A leucine on a loop of the target, a RelE family toxin from a Campylobacter type II toxin-antitoxin system, offers a hydrophobic foothold between a helix and a run of polar residues. What should a nanobody set against such a mixed surface?

Target sequence: MKTTINNRADKHLEKLLKGDPKSALKIKIFLNEVLATAQNPLELSNCRKVMGATDNRWRWRVGQYRIIGIITNSNEIQILSIIEIDKKDDNTYNK

Starting nanobody: QVQLVESGGGMVQPGGSLRLSCAASGFTIDDYFMSWVRRAPGKGPEWVSYIFVLVDTIDYADSVKGRFTISRDNAKNTLYLQMNSLKPEDTALYYCARRDVRRGGRDYDIWGQGTQVTVSS

Backbone model:
Amino acid sequence: MKTTINNRADKHLEKLLKGDPKSALKIKIFLNEVLATAQNPLELSNCRKVMGATDNRWRWRVGQYRIIGIITNSNEIQILSIIEIDKKDDNTYNK
Amino acid sequence: QVQLVESGGGMVQPGGSLRLSCAASGFTIDDYFMSWVRRAPGKGPEWVSYIFVLVDTIDYADSVKGRFTISRDNAKNTLYLQMNSLKPEDTALYYCARRDVRRGGRDYDIWGQGTQVTVSS
């Protein structure tokens, strides 16, 4: 299944290479060597469907990050964003 | 220098279980794409499962999904394949193999000698 990355996610990955190069490298390896070549990319152990989304949205976990993508009408994966998992812990609701 | 050695094969009846081991030396398995591949009599190689710890990923061939579990023990630098609900079709010589993802192509560069699994009544 062909995989592409949108400009926003690509720029985020470039920023991550500077601020967290180990995680950025792992994400690049995952995209190029695992996701792009997977027989069943939606059945990978680190993959879950995003419930409640209005599109065919899926997420893959790599380290502390989630890679968010959709399955396009051409049956390809488009990567939309990269999200750090534990940001909620920093934003504890207090009002 | 770099070596993979499989063990744990044997003869079992259908429905039985076996656990295969693959001891690695000369490198750290968590840094590589590690696979189990099997070769049934008279057939070519068939990929079974991989684990790529560096990127937190495991996958299985459809024919073994739900019955086989790949894992590893970092302290022993050893890869495992737990095989449950074995069928006669699982009879094969089972190899572990290493792939360096930075080499290009999808070839495995290190193979073990294999361990035989025979499932027969």

Every structure and outcome here is computed, and none is measured. Numbering runs sequentially along each chain. Edits always change the binder, and each variant is compared with the best design so far, the reference.

## Variant 1

Binder Thr57 touches target Val34 and Leu44, Ile58's backbone hydrogen-bonds to target Ser45, and Val101 meets target Glu33. So, p.Thr57Val, p.Ile58Ala and p.Val101Ile: keep or toss?

Result: Keep; predicted binding improves, making this the reference. Val57 adds target Asn46, Ala58 preserves the backbone bonds, and Ile101 shifts to target Ile29. Binder Phe33 gains target Glu33 and Val34, while binder Phe52, Val55 and Asp56 lose contacts. Valine may suit the greasy patch better than threonine, but no single edit can claim the gain.

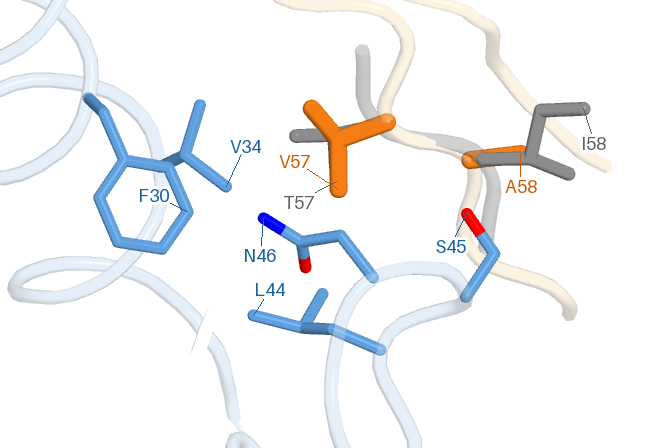
Edits p.Thr57Val and p.Ile58Ala, old side chains gray and new orange, beside target Val34, Leu44 and Ser45 in blue. Only one of the repeated predictions is pictured each time, with dashes for its possible hydrogen bonds; the text follows the consensus of the predictions, so the two can differ.

## Variant 2

Ile101, in CDR3, rests on target Ile29. Would p.Ile101Asn strengthen predicted binding?

Result: No, it would weaken. No reliable pose emerges; a polar amide probably replaces a hydrophobic contact poorly.

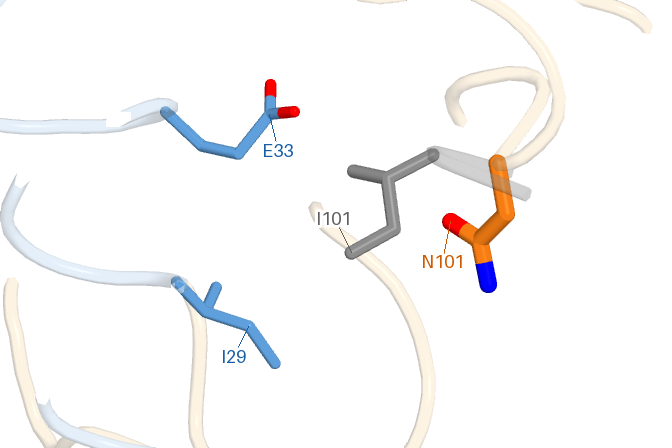
Edit p.Ile101Asn near target Ile29 and Glu33.

## Variant 3

Leu54, in CDR2, lies against target Lys26. Is p.Leu54Val expected to increase affinity?

Result: No; a decrease is expected. Val54 only grazes that lysine, and although binder Val55 picks it up, Ile101 loses target Ile29. Valine may lack the reach.

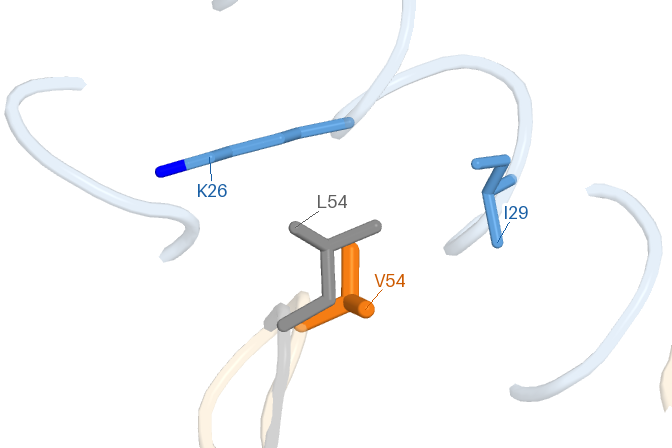
Edit p.Leu54Val near target Lys26 and Ile29.

## Variant 4

Phe52, in CDR2, presses on target Ile29. Keep or toss p.Phe52Asn?

Result: Toss; predicted binding worsens sharply. The binder's placement becomes uncertain, plausibly because asparagine cannot cover the helix as a hydrophobic ring does.

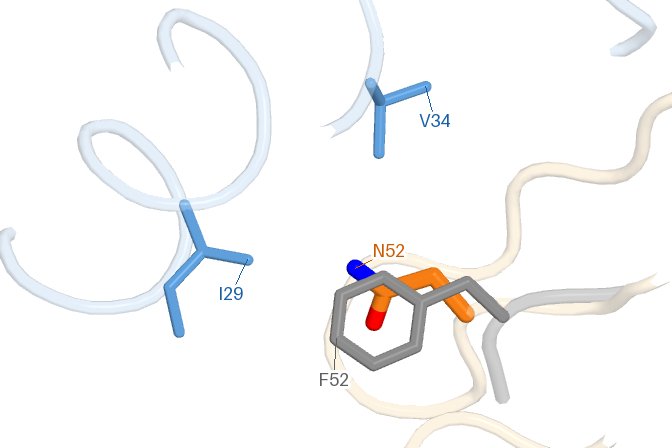
Edit p.Phe52Asn near target Ile29 and Val34.

## Variant 5

Binder Phe33, in CDR1, contacts target Glu33 and Val34; Val57 contacts target Val34, Leu44 and Asn46; Ala58 bonds to target Ser45. Would p.Phe33Lys, p.Val57Asn and p.Ala58His strengthen modelled binding?

Result: No, it would weaken greatly. No dependable pose remains. Losing hydrophobic side chains around target Val34 is a likely cause, though the edits cannot be separated.

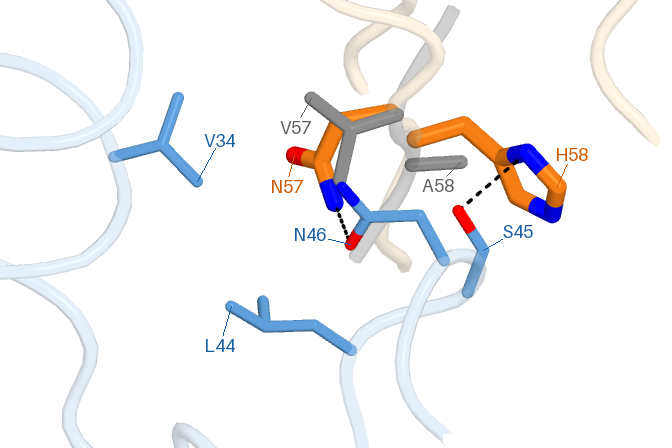
Edits p.Val57Asn and p.Ala58His near target Val34, Leu44 and Ser45.

## Variant 6

Asp59, in CDR2, touches target Leu44. Is p.Asp59Arg expected to raise affinity?

Result: No; a large decrease is expected. The complex cannot be modelled with confidence. Arginine's bulk or positive charge may be incompatible with this target loop.

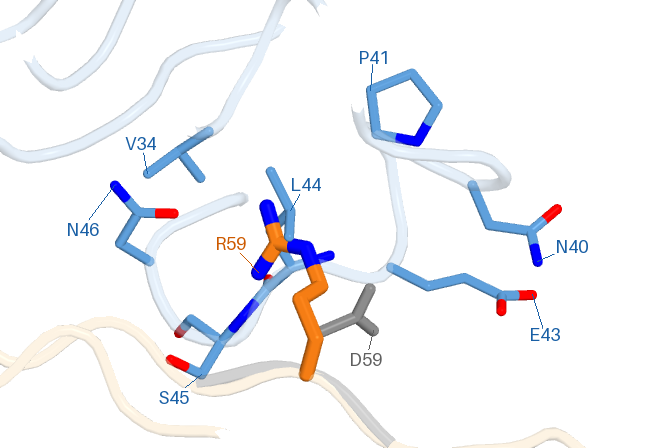
Edit p.Asp59Arg, laid onto the earlier pose, near target Asn40, Glu43 and Leu44.

## Variant 7

Val57, in CDR2, nestles among target Val34, Leu44 and Asn46. Keep or toss p.Val57Ala?

Result: Toss; computed binding worsens. The pose is uncertain, but alanine presumably leaves hydrophobic space unfilled.

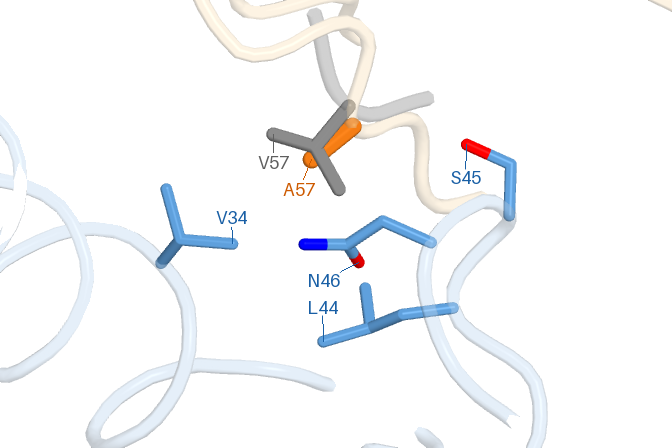
Edit p.Val57Ala near target Val34, Leu44 and Asn46.

## Variant 8

Consider Val57 again, between target Val34 and Leu44. With p.Val57Tyr, would predicted binding get stronger?

Result: No, it would get much weaker. No trustworthy arrangement appears. With alanine also losing, the space seems sized for something like valine.

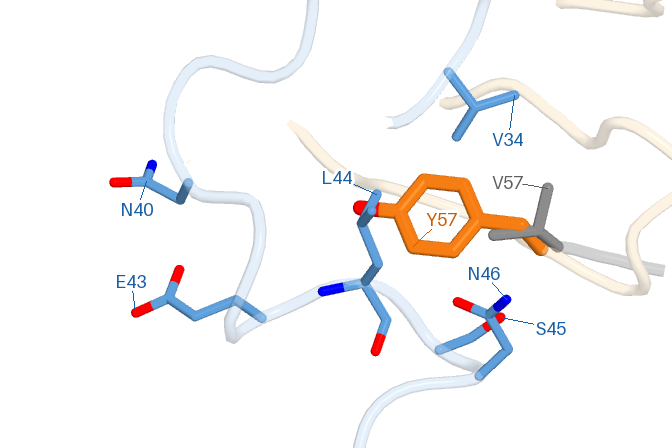
Edit p.Val57Tyr, laid onto the earlier pose, near target Val34, Leu44 and Asn46.

## Variant 9

Return to Asp59, against target Leu44. Is p.Asp59Glu expected to increase affinity?

Result: Yes, an increase is expected, and this becomes the reference. Glu59 keeps that contact, adds target Ala38 and Gln39, and hydrogen-bonds to the backbone of target Gln39 and Asn40, although Ile101 slips from target Ile29. The extra methylene apparently brings the carboxylate within reach of the loop's amides.

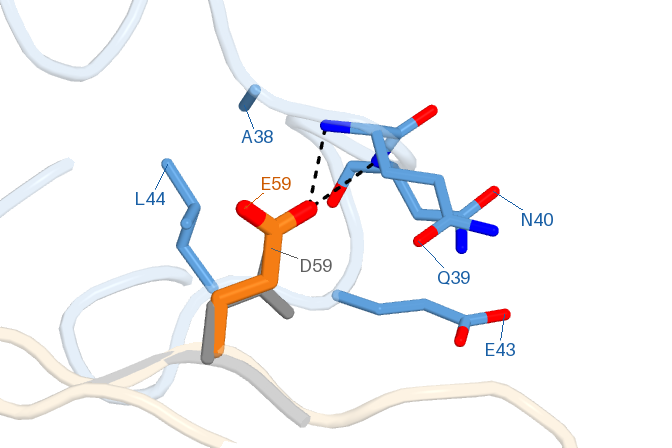
Edit p.Asp59Glu near target Ala38, Gln39, Asn40 and Leu44.

## Variant 10

In CDR2, Tyr50 brushes target Val34 and Leu44, Leu54 meets target Lys26, and Ala58 bonds to target Ser45. Keep or toss p.Tyr50Phe, p.Leu54Gln and p.Ala58Tyr?

Result: Toss; modelled binding worsens. Phe50 packs more closely, Tyr58 adds packing on target Ser45, and binder Arg99 forms a salt bridge with target Glu33. However, Gln54 hardly reaches target Lys26, binder Phe33 loses its helix contacts, and Val55 loses target Val62. Those losses may outweigh the gains.

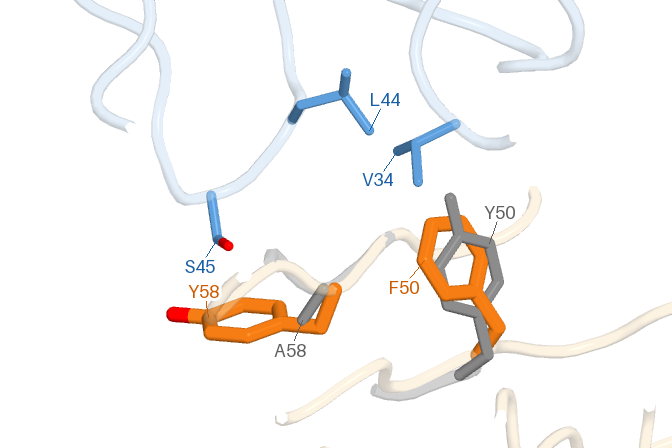
Edits p.Ala58Tyr and p.Tyr50Phe near target Val34, Leu44 and Ser45.

## Variant 11

Ile101 now only skims target Ile29 and Glu33. Would p.Ile101Val strengthen predicted binding?

Result: No, it would stay about the same, so the reference retains isoleucine. Val101 settles on target Glu33; either branched hydrophobic residue seems adequate.

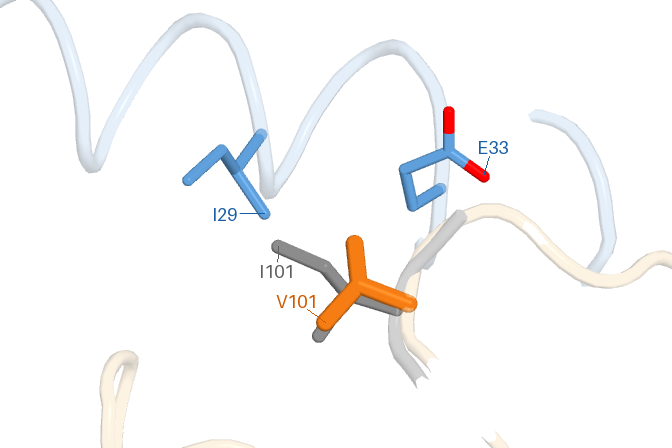
Edit p.Ile101Val near target Ile29 and Glu33.

## Variant 12

Phe52 covers target Ile29 and Val34, Leu54 touches target Lys26, and Val55 meets target Lys26, Phe30 and Val62. Are p.Phe52Tyr, p.Leu54Asp and p.Val55Ile expected to increase affinity?

Result: No; a decrease is expected. Tyr52 loses target Val34, Asp54 scarcely meets the lysine despite its opposite charge, and Ile55 keeps the same partners. Binder Arg99 pairs with target Glu33 and Ile101 regains target Ile29, apparently without making up for the lost packing.

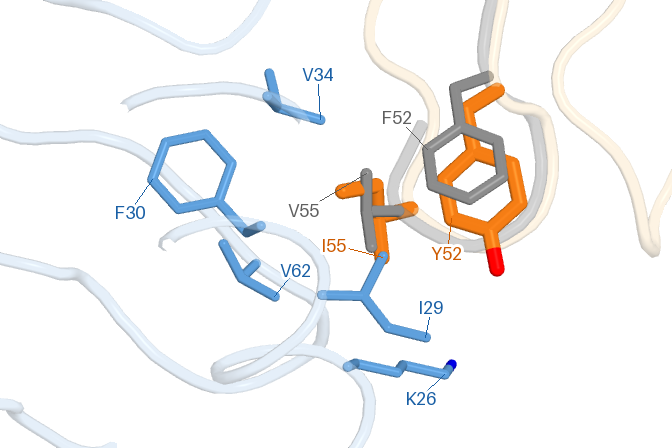
Edits p.Val55Ile and p.Phe52Tyr near target Lys26, Ile29, Phe30 and Val34.

## Variant 13

Now isolate Phe52, on target Ile29 and Val34. Keep or toss p.Phe52Tyr alone?

Result: Toss; predicted binding worsens. Tyr52 again loses target Val34 while Ile101 regains target Ile29. The added hydroxyl probably sits poorly against this nonpolar surface.

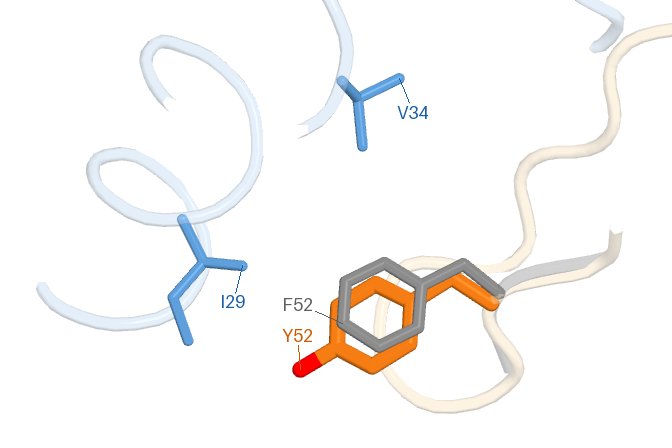
Edit p.Phe52Tyr near target Ile29 and Val34.

## Variant 14

Binder Phe33 leans on target Glu33 and Val34, Tyr50 grazes target Val34 and Leu44, and Asp56 brushes target Ser45 and Asn46. Would p.Phe33Tyr, p.Tyr50Pro and p.Asp56Leu strengthen computed binding?

Result: No, it would weaken severely. The new contacts cannot be read reliably. Proline may distort the strand entering CDR2, but any of these edits could contribute.

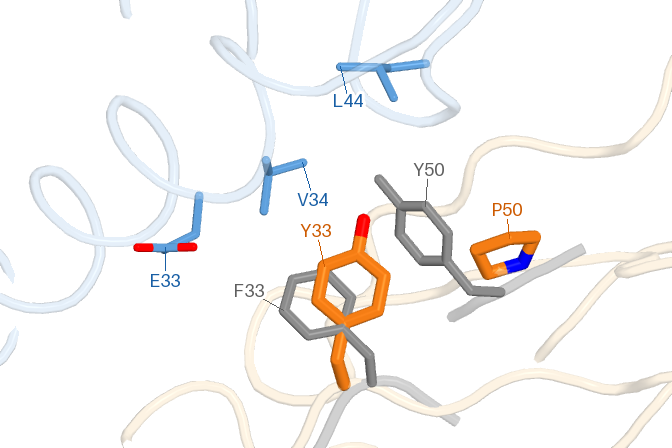
Edits p.Phe33Tyr and p.Tyr50Pro near target Glu33, Val34 and Leu44.

## Variant 15

Val57 still contacts target Val34, Leu44 and Asn46. With binder Glu59 present, is p.Val57Tyr expected to increase affinity?

Result: No; a large decrease is again expected. The pose is unresolved, and the ring probably remains too bulky.

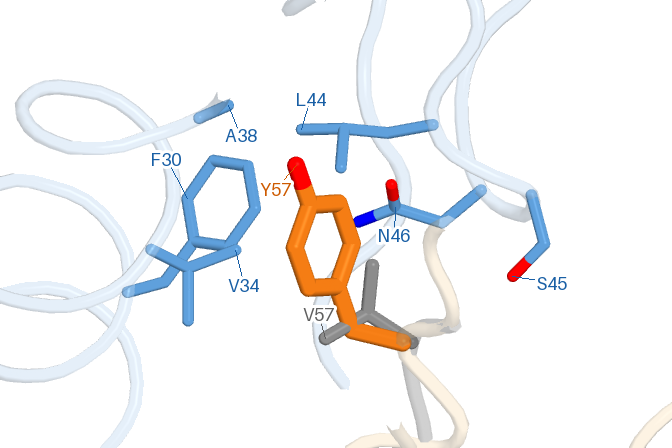
Edit p.Val57Tyr, laid onto the earlier pose, near target Phe30, Val34 and Leu44.

## Variant 16

Binder Phe33 lies across target Glu33 and Val34. Keep or toss p.Phe33Leu?

Result: Toss; predicted binding worsens. Leucine makes no lasting target contact, though binder Arg99 gains a salt bridge to target Glu33. Hydrophobicity seems insufficient without the ring's reach.

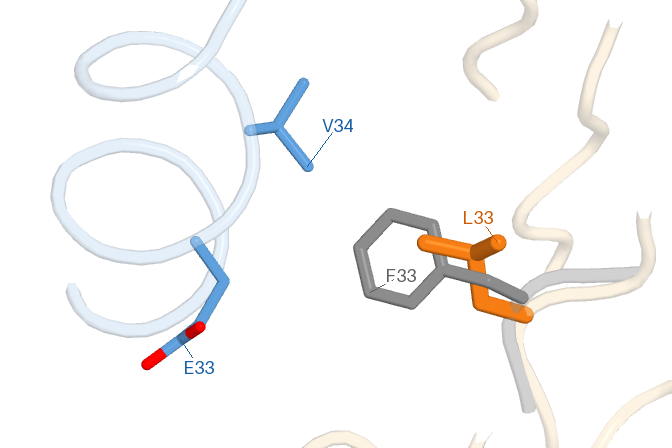
Edit p.Phe33Leu near target Glu33 and Val34.

## Variant 17

Val53, in CDR2, has no stable contact with the target. Would p.Val53Gly strengthen modelled binding?

Result: Yes, it would get stronger, and this becomes the reference. Gly53 has no stable contact either, but neighbouring Leu54 gains target Ile29. Glycine's backbone freedom may let the loop settle against the helix.

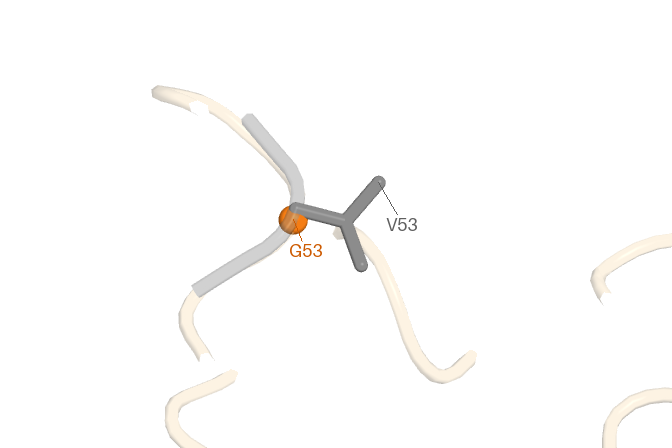
Edit p.Val53Gly, with no target residue close enough to draw.

## Variant 18

Glu59 touches target Ala38, Gln39 and Leu44 and bonds to the backbone of target Gln39 and Asn40. Is p.Glu59Asn expected to increase affinity?

Result: No; a decrease is expected. Asn59 keeps only target Leu44. Like aspartate, it seems too short for those hydrogen bonds.

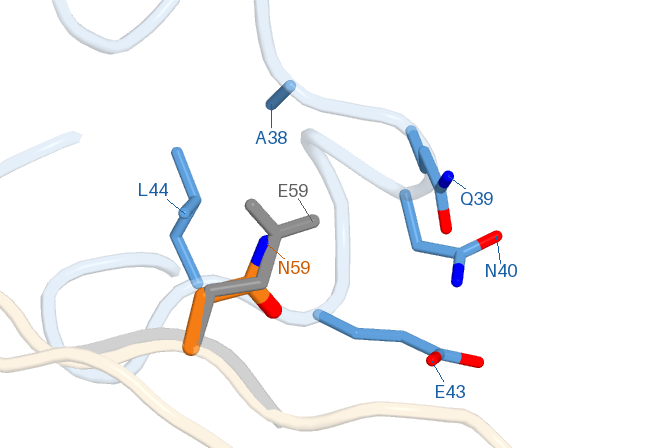
Edit p.Glu59Asn near target Gln39, Asn40 and Leu44.

## Variant 19

Arg99, in CDR3, holds no persistent target contact in this reference. Keep or toss p.Arg99Leu?

Result: Toss; computed binding worsens. Leu99 holds none either, so the contacts do not explain the loss.

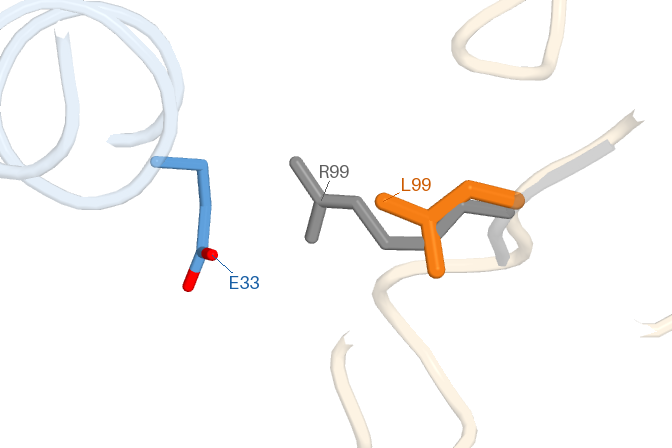
Edit p.Arg99Leu near target Glu33.

## What does this target want?

Variant 17 is the best design, predicted to bind far better than the start. It carries p.Val53Gly, p.Thr57Val, p.Ile58Ala, p.Asp59Glu and p.Val101Ile, and its interface is modelled with confidence.

Final sequence: QVQLVESGGGMVQPGGSLRLSCAASGFTIDDYFMSWVRRAPGKGPEWVSYIFGLVDVAEYADSVKGRFTISRDNAKNTLYLQMNSLKPEDTALYYCARRDIRRGGRDYDIWGQGTQVTVSS

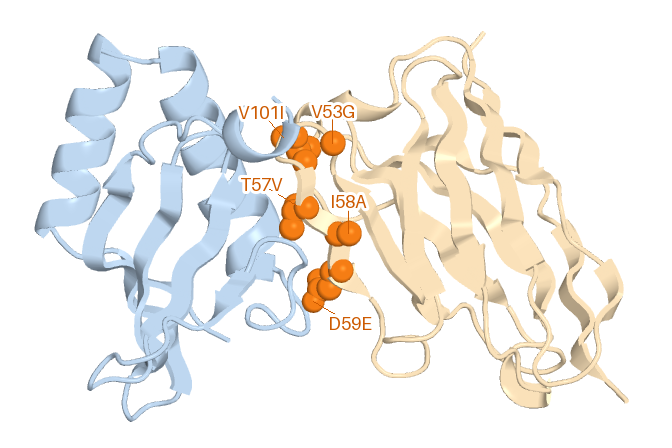
The whole final complex, target pale blue and binder pale orange, with side chains that differ from the start as orange spheres.

The predictions favor an interface carried mainly by CDR2, with hydrophobic cover over target Ile29, Val34 and Leu44. That means phenylalanines at binder positions 33 and 52 and a compact valine at 57, supported by leucine at 54, glycine at 53, and isoleucine or valine at 101.

Along the target loop, they favor glutamate at binder position 59, long enough to reach the backbone of target Gln39 and Asn40. Binder position 58 holds target Ser45 through its backbone, so alanine suffices. Framework Asp62 and Lys65, never edited, add a hydrogen bond to target Asn40 and a salt bridge to target Glu43, respectively.

What should the binder avoid? The predictions disfavor polar groups at 52 and 101, alanine or tyrosine at 57, arginine or shorter side chains at 59, valine at 54, and leucine at 33 or 99. Nor do they favor trading helix packing for a salt bridge to target Glu33.